User: My target is an endonuclease/exonuclease/phosphatase domain-containing protein from Oscillatoriales: MLIYEFYERSLEIQDLIKRLKKESLPVIVAGDFNMSEQSQDYYYLKQVLTDSFRVSGIGFGLTWPAGWRLDFLIPNSTWKLDYPLFRIDYIWYSNHWVSMSVEILKTTGSDHLPLVAELVLIK

The starting design is a 78-residue minibinder: MKKQYPAYVFWFSNSENAEEVFKEASEVVRKRRKKRGLPPPPLPDPDGFIYIYFDDEPLVIPAPDPDRVRVFGFSGSN

Modelled complex:
């Protein structure tokens, strides 16, 4: 059931936030958050971490989907959907860092595009 | 006084193409370091870490110091 899985993601985010509020060391969190920046969970994360792409990225930052084959919709098709539609992969950092650049890579073999962030520790 | 260099953080979730992704990511690191007037990787300064994430498992090159920085992978449930 979709409602239960959305609830579990929110619990995972709240647990992460609780850990982050107790952390005194510089922090980096990276991964597939399976959430858009319009979600409530994104809003809560933004209160404790900084979204590297929004500081120093260029463009929309779309990461998913990548390299979909359309043969599940059009049998025997070799067509692919190569344009990502959503930004659901993030590199977050604590206020000990500054983001200098973020790039979305084009090399795939996954349905998510890779991210590279350049961060400088300032405190 | 300890100098600090940029840390580079990669996120990707694909083992089938990991070598090619790492190669492309390494070129980004090389270009950015050149722009900053820094030597190419590998870094002589351990504070210039490269953090690579794969299915929530960080891979750091060079090795991380967990007493100085916390690095997490995250994978949200559907």
């Amino acid at each position: 059931m979709l409602i239960y899985e959305f609830y579990e993601r929110s619990l995972e985010i709240q647990d992460l936030i609780k850990r982050l509020k107790k952390e005194s060391l510089p922090v980096i969190v990276a991964g597939d958050f399976n959430m858009s920046e319009q979600s409530q969970d994104y809003y809560y994360l933004k209160q404790v971490l900084t979204d590297s792409f929004r500081v120093s990225g260029i463009g929309f930052g779309l990461t998913w989907p990548a390299g979909w084959r359309l043969d599940f919709l059009i049998p025997n098709s070799t067509w692919k959907l190569d344009y990502p539609l959503f930004r659901i992969d993030y590199i977050w950092y604590s206020n000990h860092w500054v983001s200098m650049s973020v790039e979305i890579l084009k090399t795939t073999g996954s349905d998510h595009l890779p991210l590279v962030a350049e961060l400088v520790l300032i405190k | 006084m300890k100098k600090q260099y940029p840390a580079y953080v990669f996120w990707f979730s694909n083992s089938e193409n990991a070598e090619e992704v790492f190669k492309e990511a390494s070129e980004v690191v090389r270009k950015r370091r050149k722009k900053r007037g820094l030597p190419p990787p590998p870094l002589p300064d351990p504070d210039g870490f490269i953090y690579i994430y794969f299915d929530d498992e960080p891979l750091v090159i060079p090795a991380p110091d967990p007493d100085r920085v916390r690095v997490f992978g995250f994978s949200g449930s559907n």

How does it sit?

Model: All structures and outcomes here are computed, not measured. Two binder strands, running through Trp11 and Phe72, pair backbone to backbone with target strands. Binder Val9, Trp11, Phe72 and Phe74 cover largely nonpolar surface, while a helix bearing Glu24, Arg32 and Arg36 makes polar contacts alongside.

User: Does alanine in place of Trp11, with valine in place of Arg68, strengthen the binder's hold?

Model: No, predicted binding gets weaker. Tryptophan lies across target residues Ala30 to Asp32, Ile91 and Leu115, and hydrogen-bonds to Asp89. Alanine keeps only the Ile91 contact and the backbone pairing. Binder position 68 hardly reaches the target either way, so losing the ring is the likelier cause.

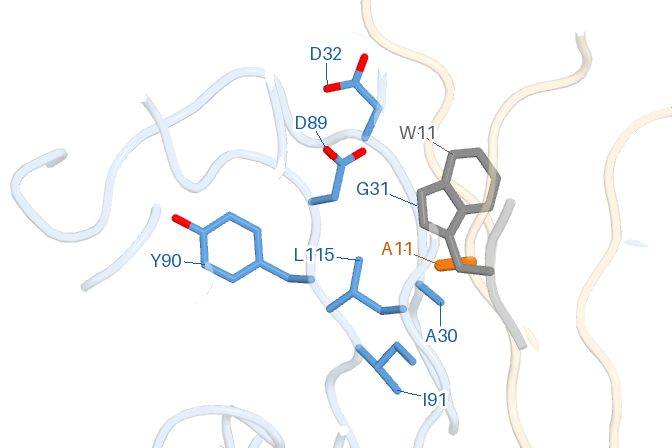
Alanine in place of Trp11, with the old side chain gray, the new one orange, and target residues including Asp89 and Ile91 blue. These views use one predicted model apiece and draw its polar contacts as dashes; only those that persist from model to model count as bonds in the text.

User: Does leucine in place of Arg32 help or hurt?

Model: It helps predicted binding, and this becomes the running best. The salt bridge to target Glu103 goes, but leucine rests against target Ser101 as well as Glu118. Compact packing may be worth more here than a charge pair.

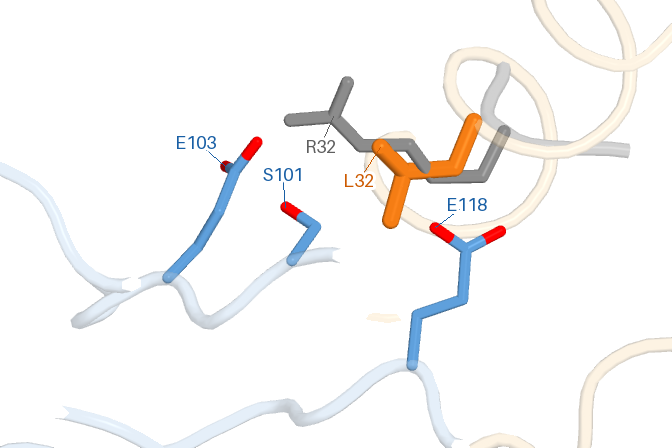
Leucine in place of Arg32, near target Ser101, Glu103 and Glu118.

User: What happens if we go with tyrosine in place of Leu32 and asparagine in place of Arg70?

Model: Modelled binding gets weaker. Tyrosine keeps leucine's contacts and adds a hydrogen bond to target Glu103. Asparagine trades the salt bridge with target Glu23 for a hydrogen bond and loses target Leu25. Arginine's reach and charge may matter, though neither change is isolated.

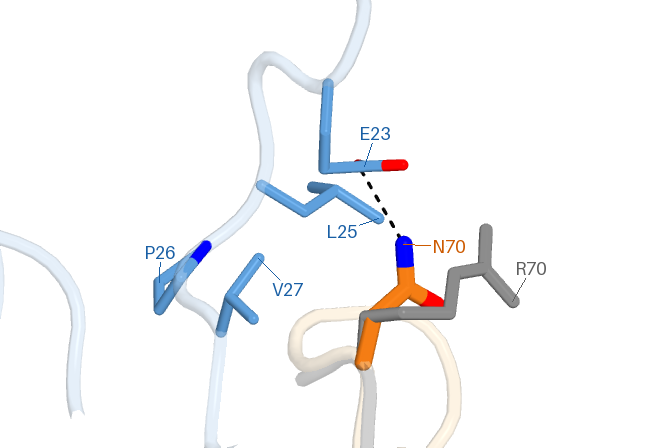
Asparagine in place of Arg70, near target Glu23 and Leu25.

User: Were the binder to carry isoleucine in place of Phe10 and tyrosine in place of Phe12, how would it fare?

Model: Likely on par with the running best. Isoleucine still meets target Val116 and tyrosine still meets target Pro114, so the packing seems preserved. Neither is carried forward.

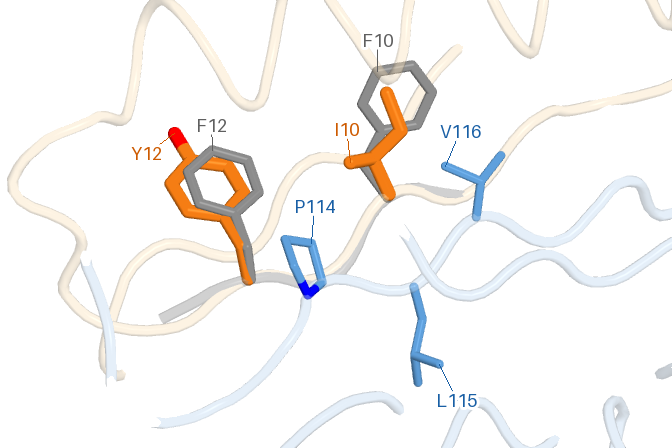
Isoleucine in place of Phe10 and tyrosine in place of Phe12, near target Pro114 and Val116.

User: How do glutamate in place of Lys31 and leucine in place of Phe72 affect the bound state?

Model: Its predicted stability is about the same, and neither is kept. Lys31 only grazes the target, and glutamate makes no lasting contact. Leucine keeps the strand pairing and target Val29 but loses target Arg19, Leu20 and Val27, which suggests the ring is dispensable in this design.

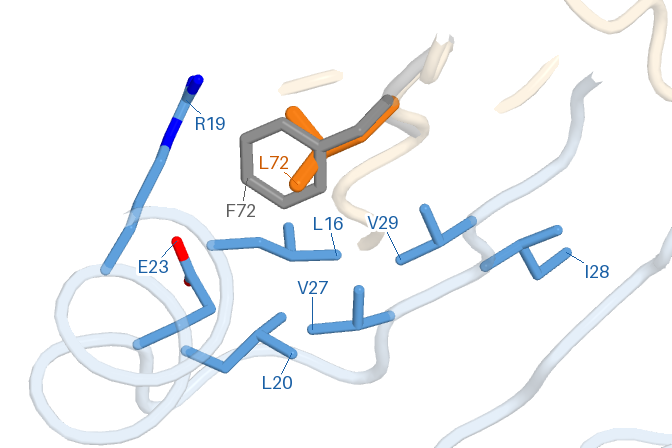
Leucine in place of Phe72, near target Arg19, Leu20, Val27 and Val29.

User: Do glutamate in place of Phe72 and alanine in place of Gly76 leave affinity intact?

Model: Yes, expected affinity is roughly intact, and the running best stands. Glutamate exchanges the ring's packing for a salt bridge to target Arg19, while alanine's methyl group touches target Phe33. Gains and losses may cancel.

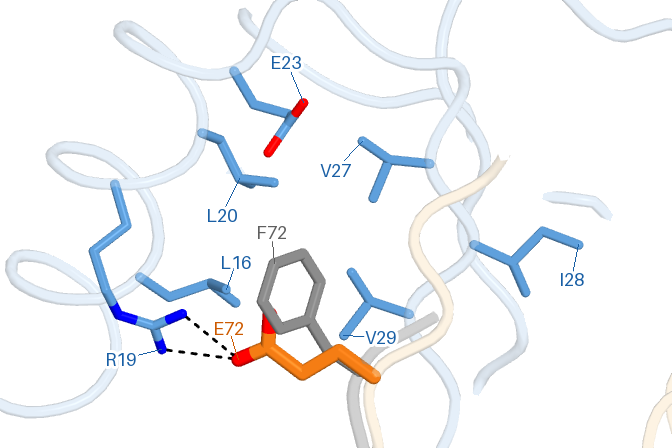
Glutamate in place of Phe72, near target Arg19 and Val29.

User: Does glutamine in place of both Glu20 and Leu32 strengthen the hold?

Model: No, predicted binding gets far weaker. Gln20 settles against target Thr107, while Gln32 leaves target Glu118 and hydrogen-bonds to Glu103. Losing nonpolar leucine is a plausible cause, but the contacts don't explain so large a drop.

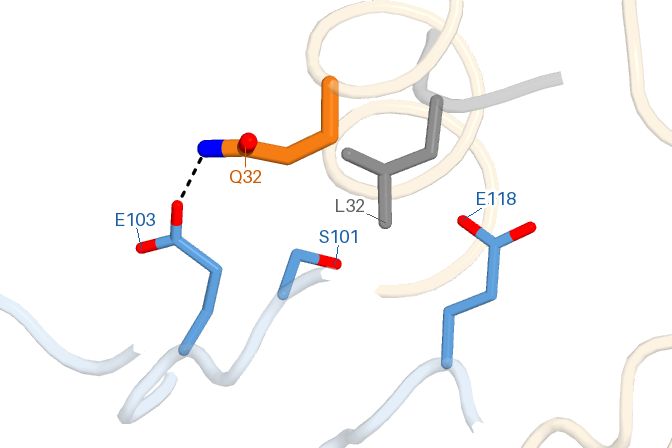
Glutamine in place of Leu32, near target Ser101, Glu103 and Glu118.

User: Does methionine in place of Pro6 help or hurt?

Model: Neither, by the prediction, so proline stays. Both lie against target Glu118 and Val120. Binder Tyr5 gains a backbone bond to target Leu121 without evident benefit.

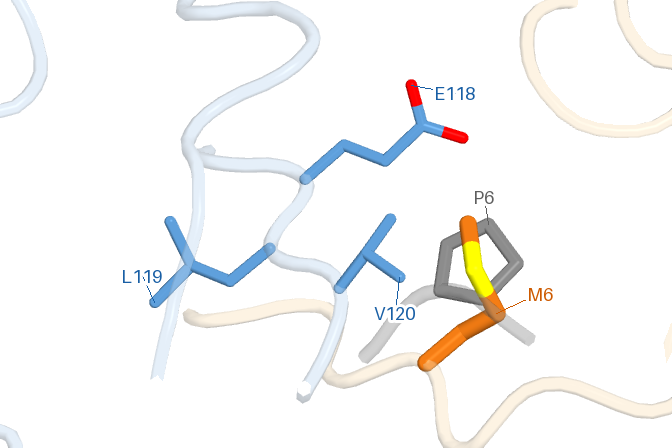
Methionine in place of Pro6, near target Glu118 and Val120.

User: What happens with phenylalanine in place of Glu24 and leucine in place of Val28?

Model: Predicted binding improves, and both join Leu32 in the running best. Glutamate's hydrogen bonds to target Lys106 and Thr107 give way to a ring resting on target Leu105 and Thr108. Position 28 shifts its contact from target Glu103 to Leu105. Covering that leucine from two sides probably helps, though this step cannot divide the credit.

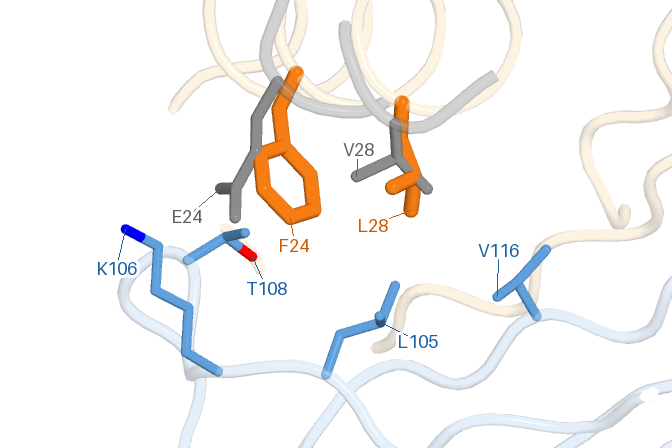
Phenylalanine in place of Glu24 and leucine in place of Val28, near target Leu105 and Thr108, with the old binder laid onto the new pose.

User: Were it to carry isoleucine in place of Pro6 and glutamate in place of Phe24, how would it fare?

Model: Likely worse than the running best. Isoleucine loses target Glu118. Glutamate still touches target Leu105 but loses Thr108, and its earlier hydrogen bonds don't return. Either change could be responsible.

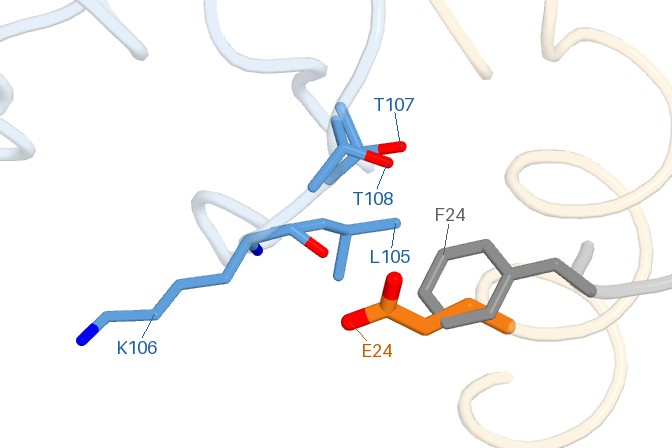
Glutamate in place of Phe24, near target Leu105 and Thr108.

User: How would you characterise the impact of isoleucine in place of Pro6 alone?

Model: The modelled bound state is destabilised. Isoleucine only brushes target Glu118 and Val120, where proline sits closely. Since methionine is tolerated in an earlier step, the trouble may be isoleucine's branching next to the backbone.

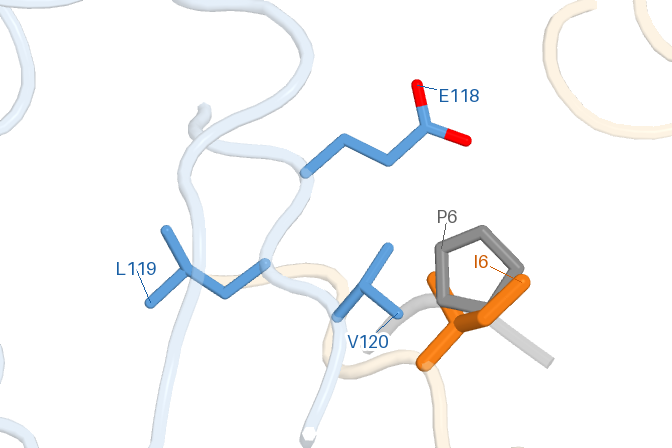
Isoleucine in place of Pro6, near target Glu118, Leu119 and Val120.

User: Does isoleucine in place of Val69 leave affinity intact?

Model: No, predicted affinity drops. Both contact target Trp97, but elsewhere binder Asn14 loses target Asp111, and binder Ser15 and Phe24 lose target Thr108. The extra bulk may shift how the binder sits.

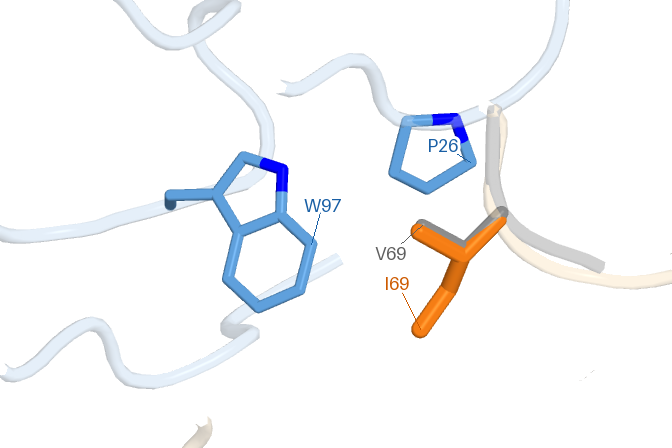
Isoleucine in place of Val69, near target Pro26 and Trp97.

User: Do leucine in place of Met1 and arginine in place of Lys31 strengthen the hold?

Model: No, computed binding gets weaker. Neither position touches the target consistently, before or after. Binder Phe24 loses target Thr108, but the contacts offer no direct explanation.

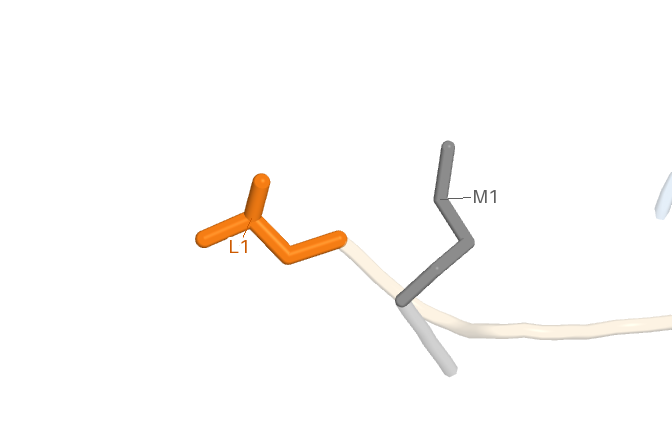
Leucine in place of Met1, with the old binder laid onto the new pose and no target residue close enough to draw.

User: Does methionine in place of Phe10 help or hurt?

Model: It hurts predicted binding badly. Phenylalanine spans target Leu105 and Val116, whereas methionine reaches only Val116, and binder Leu28 also comes off Leu105. A flexible chain may brace this cluster poorly. Aromaticity may not be essential, since isoleucine is tolerated in an earlier pair, before Phe24 and Leu28 arrive.

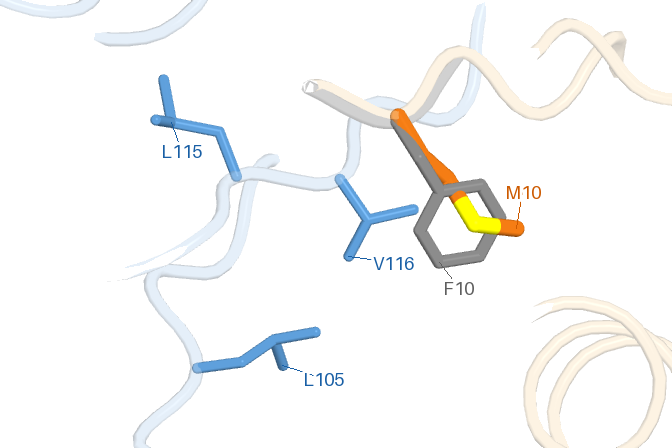
Methionine in place of Phe10, near target Leu105 and Val116.

User: What happens with arginine in place of Tyr5 and alanine in place of Gly76?

Model: Binding is predicted to weaken. Neither residue at position 5 holds a target contact, while alanine adds packing against target Arg9 and Phe33. Elsewhere, contacts with target Thr108 and Arg19 slip, for no clear reason.

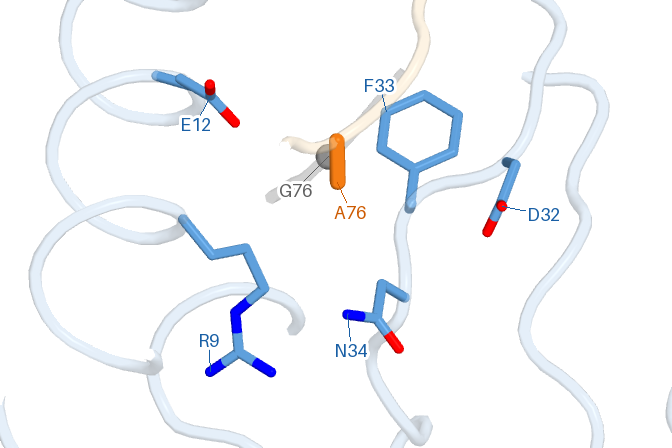
Alanine in place of Gly76, near target Arg9, Asp32 and Phe33.

User: Were it to carry aspartate in place of Asn14 and glutamate in place of Phe72, how would it fare?

Model: Likely worse than the running best. Aspartate loses the hydrogen bond to target Asp111, whose like charge may repel it. Glutamate again trades most of the ring's packing for a salt bridge to target Arg19. Its earlier tolerance points toward position 14, without proving it.

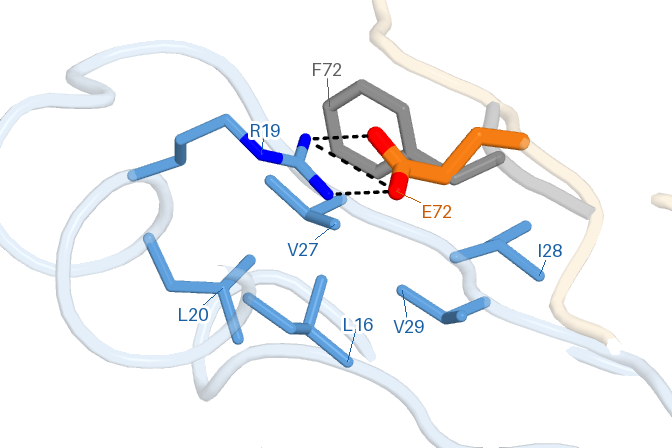
Glutamate in place of Phe72, near target Arg19, Leu20 and Val29.

User: How does alanine in place of Gly76 alone affect the bound state?

Model: Its predicted stability is essentially unaltered, so glycine stays. Alanine keeps the backbone bond to target Asp32 and adds contact with target Phe33. The earlier paired loss therefore probably involves arginine at position 5.

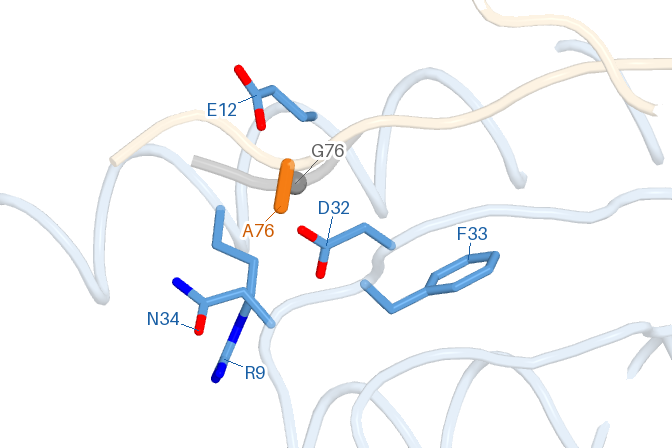
Alanine in place of Gly76, near target Asp32 and Phe33.

User: Which design is best overall, and what does this target want?

Model: The best carries Phe24, Leu28 and Leu32, and is predicted to bind far better than the start, with a confidently modelled interface: MKKQYPAYVFWFSNSENAEEVFKFASELVRKLRKKRGLPPPPLPDPDGFIYIYFDDEPLVIPAPDPDRVRVFGFSGSN

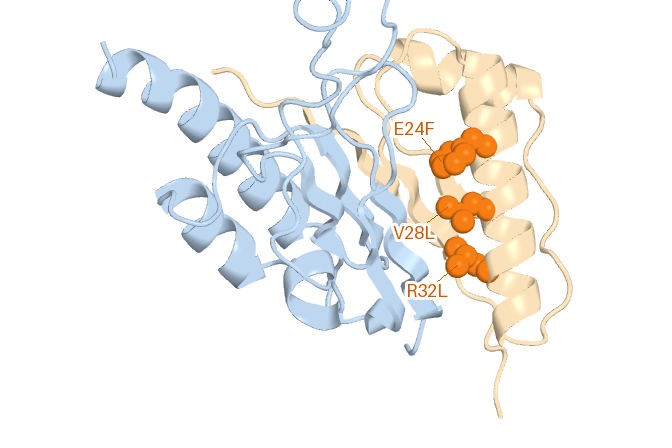
The final complex, with the target pale blue, the binder pale orange and the side chains that differ from the start as orange spheres.

The predictions favor two paired binder strands, with nonpolar Val9 and large rings at 11 and 74 covering the target's sheet and neighbouring helix. They favor nonpolar side chains at binder positions 10, 24 and 28 around target Leu105, and leucine at 32, although it is not among the final design's steady contacts.

Around that core, they favor keeping binder Pro6, Val69 and neutral Asn14, with Arg36 and Arg70 pairing with target Glu118 and Glu23. Binder positions 12, 72 and 76 appear more forgiving. They disfavor methionine at 10 and isoleucine at 6 or 69 and, judging only from paired changes, shrinking Trp11, shortening Arg70, glutamine at 32 and an acid facing target Asp111.